Designing a minibinder against a Paracoccaceae NUDIX hydrolase

Target NUDIX hydrolase: MKQTAPEQFHPSPAKKSGSQIAALCWRMHRGRVQVLLITSRDTGRWIVPKGWPMVGKTAAEAAATEAWEEAGVQGALETDEPIGRYGYDKQRAAKAPLPCDVSVYALRVSALAEKFPERKERRRKWFDARKAARKVAEPELRSLLAGLCLDGQNLSQRPAQEKAT

Starting binder, 76 residues: MTADEARREKQRLLEALRADVNSPEAGRDLRRLLAIRDYFDASEMAELHTVLRELRRRARSPENAALIREVMREIR

Predicted starting complex, target first:
Amino acid sequence: MKQTAPEQFHPSPAKKSGSQIAALCWRMHRGRVQVLLITSRDTGRWIVPKGWPMVGKTAAEAAATEAWEEAGVQGALETDEPIGRYGYDKQRAAKAPLPCDVSVYALRVSALAEKFPERKERRRKWFDARKAARKVAEPELRSLLAGLCLDGQNLSQRPAQEKAT
Amino acid sequence: MTADEARREKQRLLEALRADVNSPEAGRDLRRLLAIRDYFDASEMAELHTVLRELRRRARSPENAALIREVMREIR
């Protein structure tokens, strides 16, 4: 019986919007949750590592792979369930923007490698979680980052509705 | 160019690259994939990214490996 294994990605032809995965790369530093952000190649804006699903990998595994390729992150996935989701419109030169829904997976960082596939193309930087929330553009990603907290040794997210208007 | 034309072109280019990522034509084929990327749907983008990761592992030329990385970054 293998019913509990996370479902691996299988390509589906008729999708009209994008489904992507992202890594929320985090650490504890001096009692605070910090998040690693990278610069986007085109605009230099701060984003999280993200990309398309990968054949033969779970969504969480694909997120960890993107974190390695884009940011040199080595670490551990906490769960196969996303910690949050956000949407954005992927810009395209010849066509209307592609709406993308991004599932975000928490990845506890143990090390940052100095050599990794995109080291010359990306800046990477640690931010306290609340500051990281102010650096990213997407509203749901801002809310996700602003609400990060620890539940024991696991990263968790407080719902935005716990805050006043 | 139509989405069906782009899909057929993508398929042809990937078949050539999978047959020999180290051929003299590989760089031109990779640049062509980049030039038409905006015509791909999300399923095609995910499949393309997976194939490009495989091709990157097989590429012997540092120039082709770097170009494969560039295409992968552009389709993310």

The target site includes a largely nonpolar loop from Trp52 to Val55, the acidic residues Glu66, Glu69, Glu70, Glu118 and Glu121, the basic Arg41, and a stretch from Lys90 to Leu98. All structures and binding effects here come from computation, not measurement. Each substitution is made in the binder, on the running best, which is initially the starting design.

1. Binder His49 grazes target Trp52, Met54 and Glu66, and the backbone of binder Ile75 hydrogen-bonds to Trp52. Where does p.His49Arg/p.Ile75Asn land relative to the running best? Prediction: Far below it. No reliable complex emerges, so contacts cannot show which substitution is responsible.

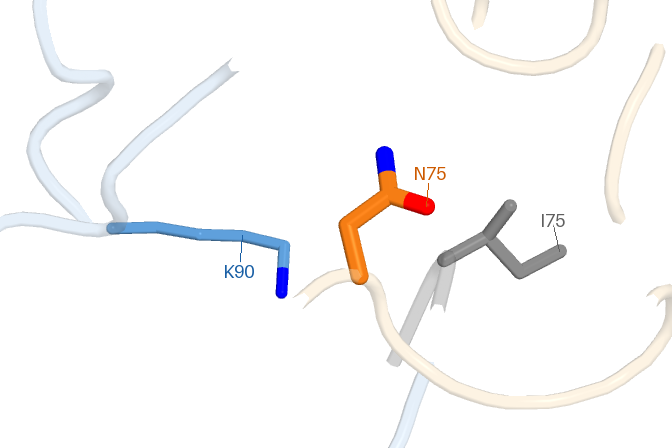
Binder p.Ile75Asn is shown near target Lys90, with the old side chain gray, the new one orange and the target blue. Throughout, dashed lines are the polar contacts of just the one model drawn; the description keeps to bonds found in a majority of the models.

2. Binder Asp38 rests against target Arg92 and hydrogen-bonds to the backbone of Ala93 and Ala94, while binder Arg56 forms a salt bridge with target Glu69. Is p.Asp38Met/p.Arg56Asn a better binder, a worse binder, or equivalent? Prediction: A far worse binder. It cannot be placed with confidence, possibly because both substitutions remove charged groups that make polar contacts.

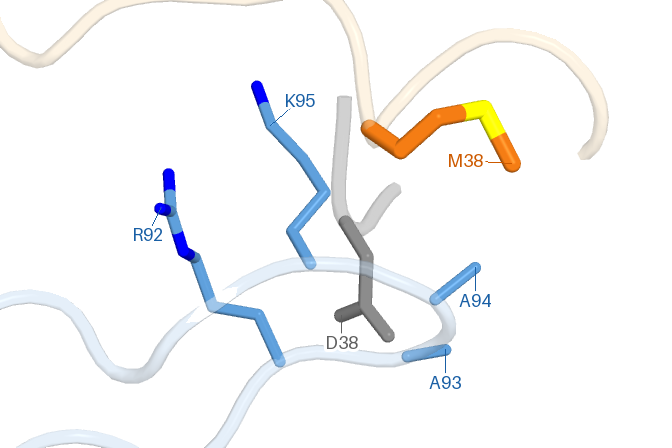
Binder p.Asp38Met is shown with target Arg92 through Lys95.

3. Binder Ser43 has no stable target contact, and Ile75 bonds through its backbone to target Trp52. How does p.Ser43Arg/p.Ile75Glu change affinity? Prediction: Probably leaves it about unchanged. The binder shifts, and its Glu75 meets target Ser40, Ile47 and the Arg41 backbone, pairing with Arg122 but approaching the like-charged Glu70. Salt bridges to target Arg41 and Glu66 disappear, so gains and losses may cancel. The starting design stays.

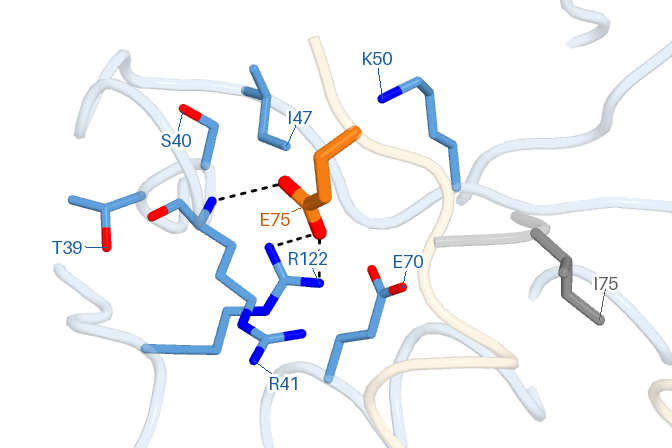
Binder p.Ile75Glu is shown near target Ser40, Arg41, Ile47, Glu70 and Arg122, with the old binder overlaid on the new pose.

4. Binder Gly27 makes no lasting contact. Binder Arg76 forms salt bridges with target Glu66, Glu69, Glu70 and Glu118, close to the positive Arg122. What happens to binding with p.Gly27Val/p.Arg76Lys? Prediction: It likely goes up, making this the running best. Lys76 keeps those bridges except the one to Glu69, and binder His49 settles against target Met54. Lysine's smaller charged group may fit the acidic cluster better, though Val27, still without a steady contact, could contribute indirectly.

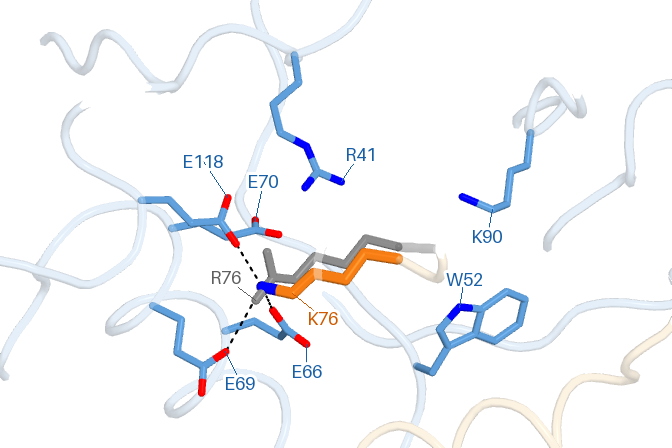
Binder p.Arg76Lys is shown with target Glu66, Glu69, Glu70, Lys90 and Glu118.

5. In binder helix 3, Ala42 lies against target Trp52, and Glu47 has no regular target partner. Where does p.Ala42Asp/p.Glu47Asp land relative to the running best? Prediction: Below it. The binding geometry is uncertain. A charge beside the tryptophan ring may be unfavorable, and aspartate generally supports helices poorly.

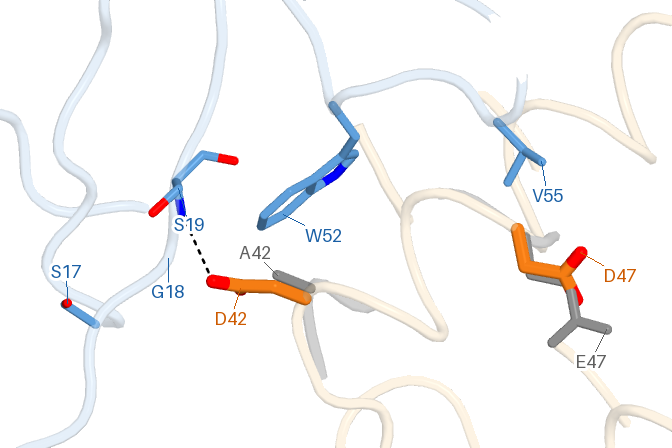
Binder p.Ala42Asp/p.Glu47Asp is shown with target Ser17 through Ser19, Trp52 and Val55.

6. Binder Ala46, also in helix 3, only brushes target Trp52 and Pro53. Evaluate p.Ala46Val: better binder, worse binder, or equivalent? Prediction: A far better binder, and the new running best. Val46 packs against Trp52, suggesting that its branched nonpolar side chain fills space alanine leaves open. The backbone of binder Phe40 gains a hydrogen bond to target Arg92, although bonds to target Ala94 and Val55 are lost.

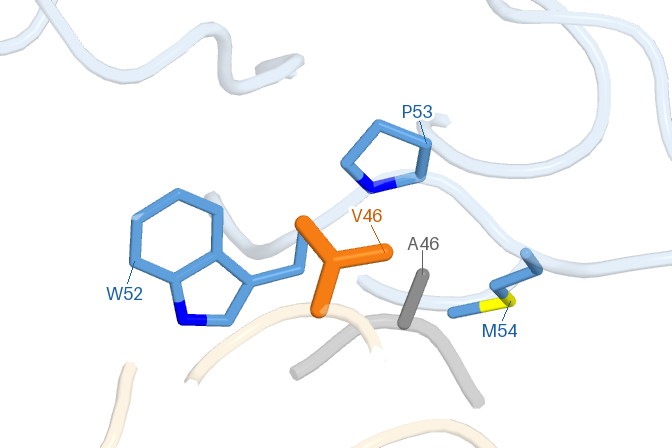
Binder p.Ala46Val is shown with target Trp52, Pro53 and Met54.

7. Binder Asp38 contacts target Arg92 and bonds to the Ala93 backbone, while binder His49 leans on target Trp52 and Met54. How does p.Asp38Ile/p.His49Val change affinity? Prediction: Probably lowers it greatly. No dependable pose results. Isoleucine cannot make aspartate's side-chain hydrogen bond, but the shorter residue at 49 could also matter.

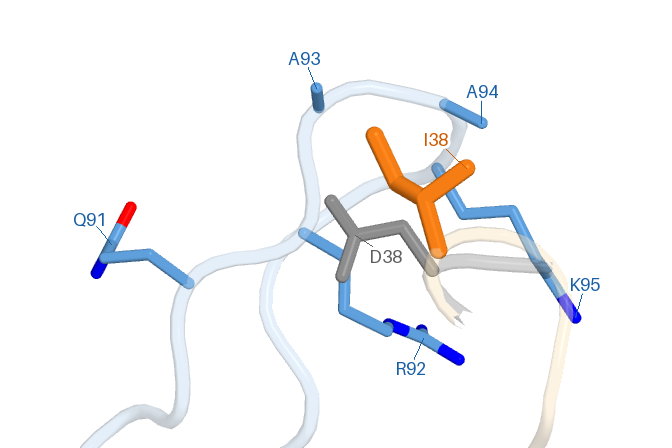
Binder p.Asp38Ile is shown with target Gln91 through Lys95, the variant overlaid on the earlier pose.

8. Binder Asp38, in helix 2, still engages target Arg92 and Ala93. What happens to binding with p.Asp38Gln alone? Prediction: It likely goes down sharply. Gln38 trades those contacts for a bond from its backbone to target Lys95, and binder Phe40 loses its bond to Arg92. Polarity alone seems insufficient here; aspartate's charge or short reach may be needed.

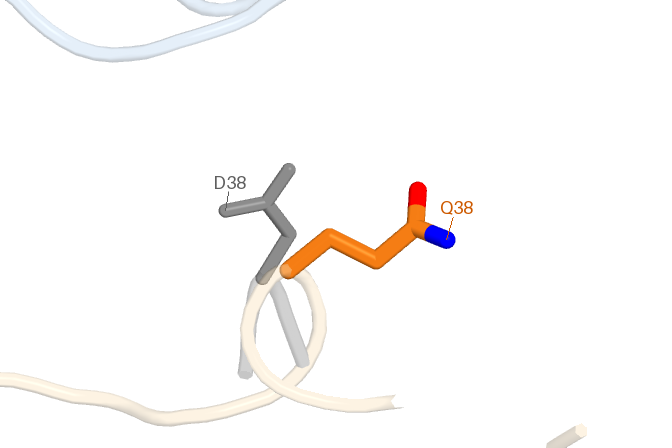
Binder p.Asp38Gln is shown with the old binder overlaid on the new pose and no target residue near enough to draw.

9. Binder Met45, in helix 3, sits against target Trp52. Where does p.Met45Leu land relative to the running best? Prediction: Above it, so Leu45 is carried forward. It also sits against Trp52, while binder His49 loses its packing with target Met54. The contacts do not explain the gain, though the less flexible leucine may cost less to hold in place.

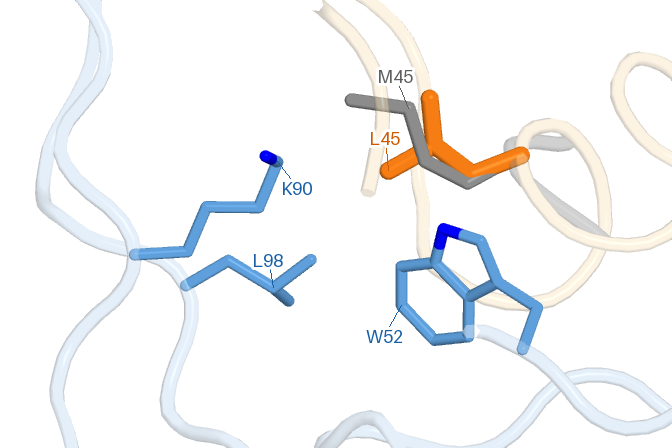
Binder p.Met45Leu is shown with target Trp52, Lys90 and Leu98.

10. The backbone of binder Ile75, in helix 4, now hydrogen-bonds to target Trp52 and Lys90. Evaluate p.Ile75Tyr: better binder, worse binder, or equivalent? Prediction: A far worse binder. Tyr75 keeps the Trp52 bond but loses the one to Lys90, perhaps because the bulky ring displaces the end of the binder.

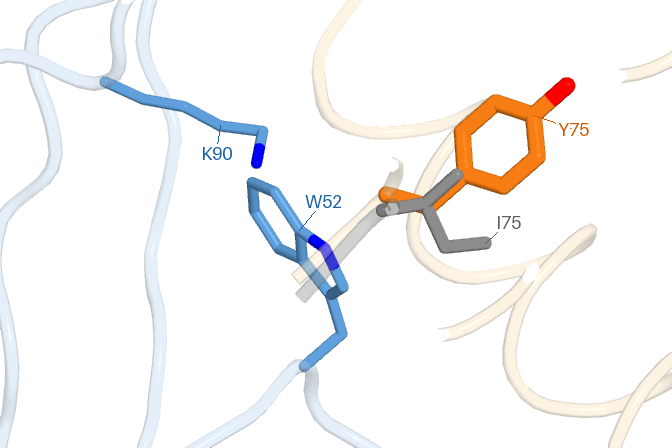
Binder p.Ile75Tyr is shown with target Trp52 and Lys90.

11. Binder Ala42 touches target Trp52 and Leu98. Binder Arg73 lies along target Arg41, Glu118 and Glu121, its backbone bonding to Arg41. How does p.Ala42Gln/p.Arg73Lys change affinity? Prediction: Probably lowers it greatly. Gln42 reaches target Ser19, and Lys73 forms a salt bridge with Glu121 but loses the Glu118 contact and the Arg41 bond. Binder Val46 and His49 no longer pack against target Trp52, a plausible cost that cannot be assigned to either substitution alone.

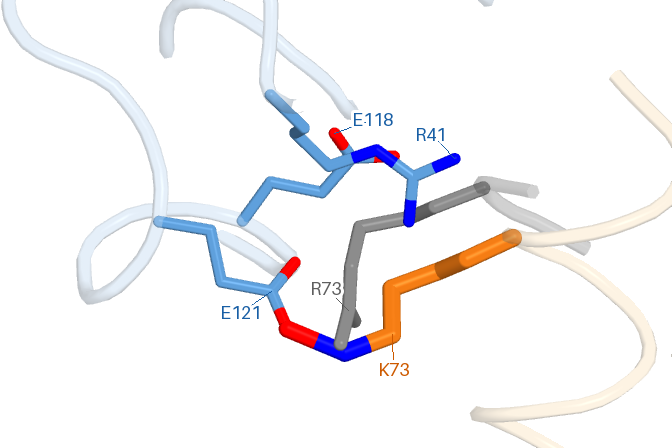
Binder p.Arg73Lys is shown with target Arg41, Glu118 and Glu121.

12. Binder Asp41, in the loop before helix 3, has no persistent target contact. What happens to binding with p.Asp41Ile? Prediction: It likely goes down. Ile41 meets target Ala14, but neighboring binder Phe40 loses its bond to target Arg92. The new nonpolar contact may come at the expense of loop geometry.

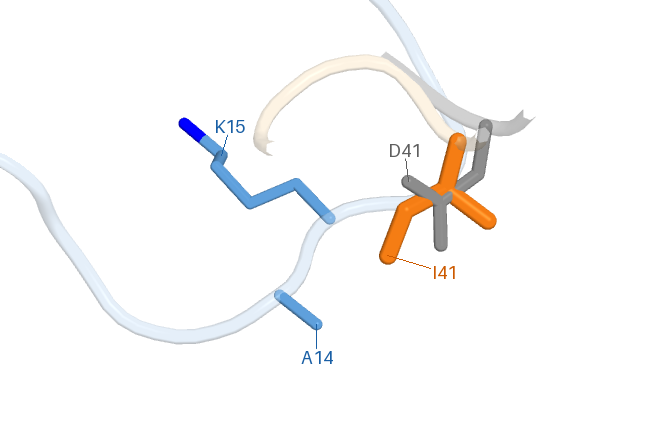
Binder p.Asp41Ile is shown with target Ala14 and Lys15.

13. Binder Ala42 and Leu45 both contact target Trp52, and Ala42 also meets target Leu98. Where does p.Ala42Lys/p.Leu45Phe land relative to the running best? Prediction: Far below it. No trustworthy arrangement is found; two larger side chains may crowd the tryptophan.

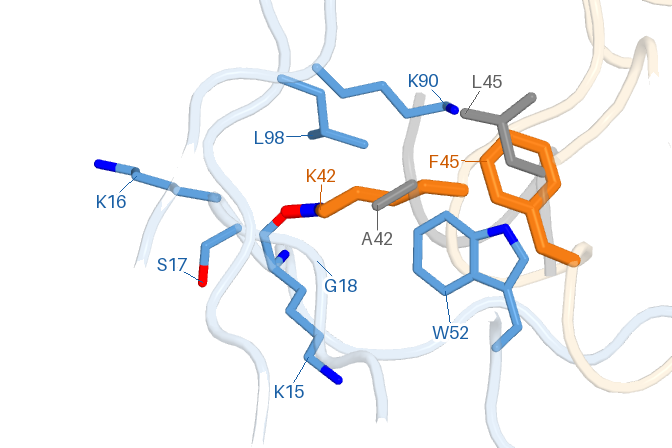
Binder p.Ala42Lys/p.Leu45Phe is shown with target Lys15 through Gly18, Trp52, Lys90 and Leu98.

14. Binder Ile75 holds target Trp52 and Lys90 through its backbone. Evaluate p.Ile75Phe: better binder, worse binder, or equivalent? Prediction: A far worse binder. The Lys90 bond disappears, as with tyrosine, and binder Ala42 comes away from Trp52. This points to the aromatic ring, rather than tyrosine's hydroxyl, as the likely difficulty.

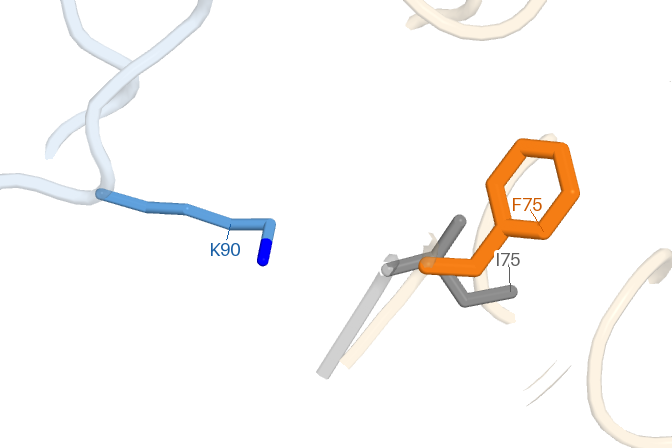
Binder p.Ile75Phe is shown with target Lys90.

15. In binder helix 3, Ser43 has no consistent target partner, and Thr50 rests on target Val55. How does p.Ser43Gly/p.Thr50Asn change affinity? Prediction: Probably raises it, and both substitutions are kept. Asn50 hydrogen-bonds to the backbone of target Pro53 and Val55 and packs against Met54 and Val55. Its amide, both donor and acceptor, plausibly suits this loop, although Gly43, with no stable contact, is not tested separately.

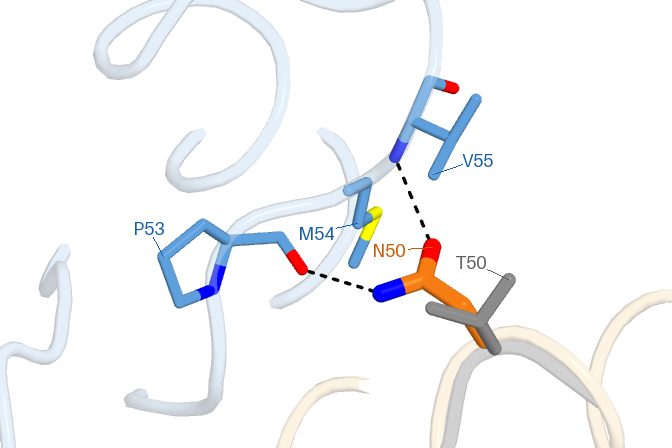
Binder p.Thr50Asn is shown with target Pro53, Met54 and Val55.

16. Binder Asp38 engages target Arg92 and Ala93, and binder Leu45 presses on target Trp52. What happens to binding with p.Asp38Tyr/p.Leu45Gly? Prediction: It likely goes down steeply. Tyr38 touches Ala93 without the hydrogen bond, and Gly45 hardly reaches Trp52. Binder Tyr39 and Phe40 also lose their holds on target Lys95 and Arg92, so two parts of the interface appear to weaken together.

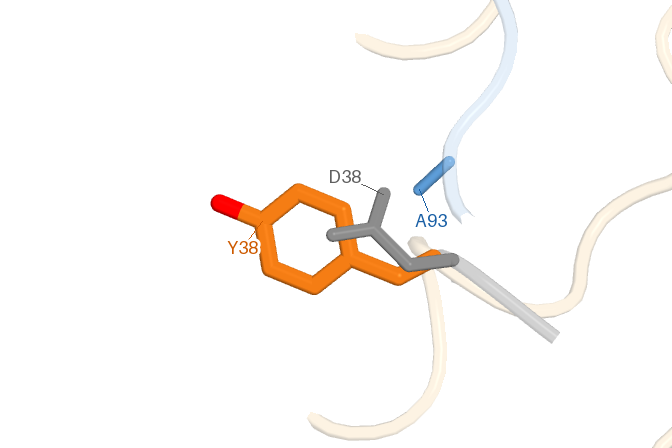
Binder p.Asp38Tyr is shown near target Ala93, with the old binder overlaid on the new pose.

The overall best is design 15, carrying p.Gly27Val/p.Ser43Gly/p.Met45Leu/p.Ala46Val/p.Thr50Asn/p.Arg76Lys. It is predicted to bind far better than the start, with a confidently modelled interface.

Final binder: MTADEARREKQRLLEALRADVNSPEAVRDLRRLLAIRDYFDAGELVELHNVLRELRRRARSPENAALIREVMREIK

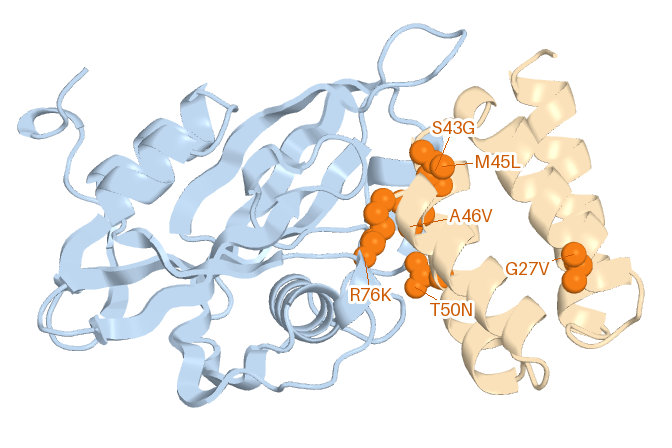
The final complex shows the target in pale blue, the binder in pale orange, and side chains that differ from the start as orange spheres.

The predictions favor medium-sized aliphatic side chains against target Trp52: binder Leu45 and especially Val46, each supported by a single substitution. Binder His49 joins this patch, and an amide at 50 bonds to the adjoining target backbone. They also favor a short acidic residue, binder Asp38, at target Arg92 and Ala93; every design replacing it fares far worse.

Complementary charges complete the modelled interface. Binder Lys76 pairs with target Glu66, Glu70 and Glu118, binder Arg53 and Arg56 with target Glu69, and binder Glu74 with target Arg41, against which binder Arg73 also packs.

On the binder, the predictions argue against aromatic rings at 75 and isoleucine at 41, both of which cost backbone hydrogen bonds. Larger polar or charged residues at 42 also look best avoided, though that evidence comes only from paired substitutions.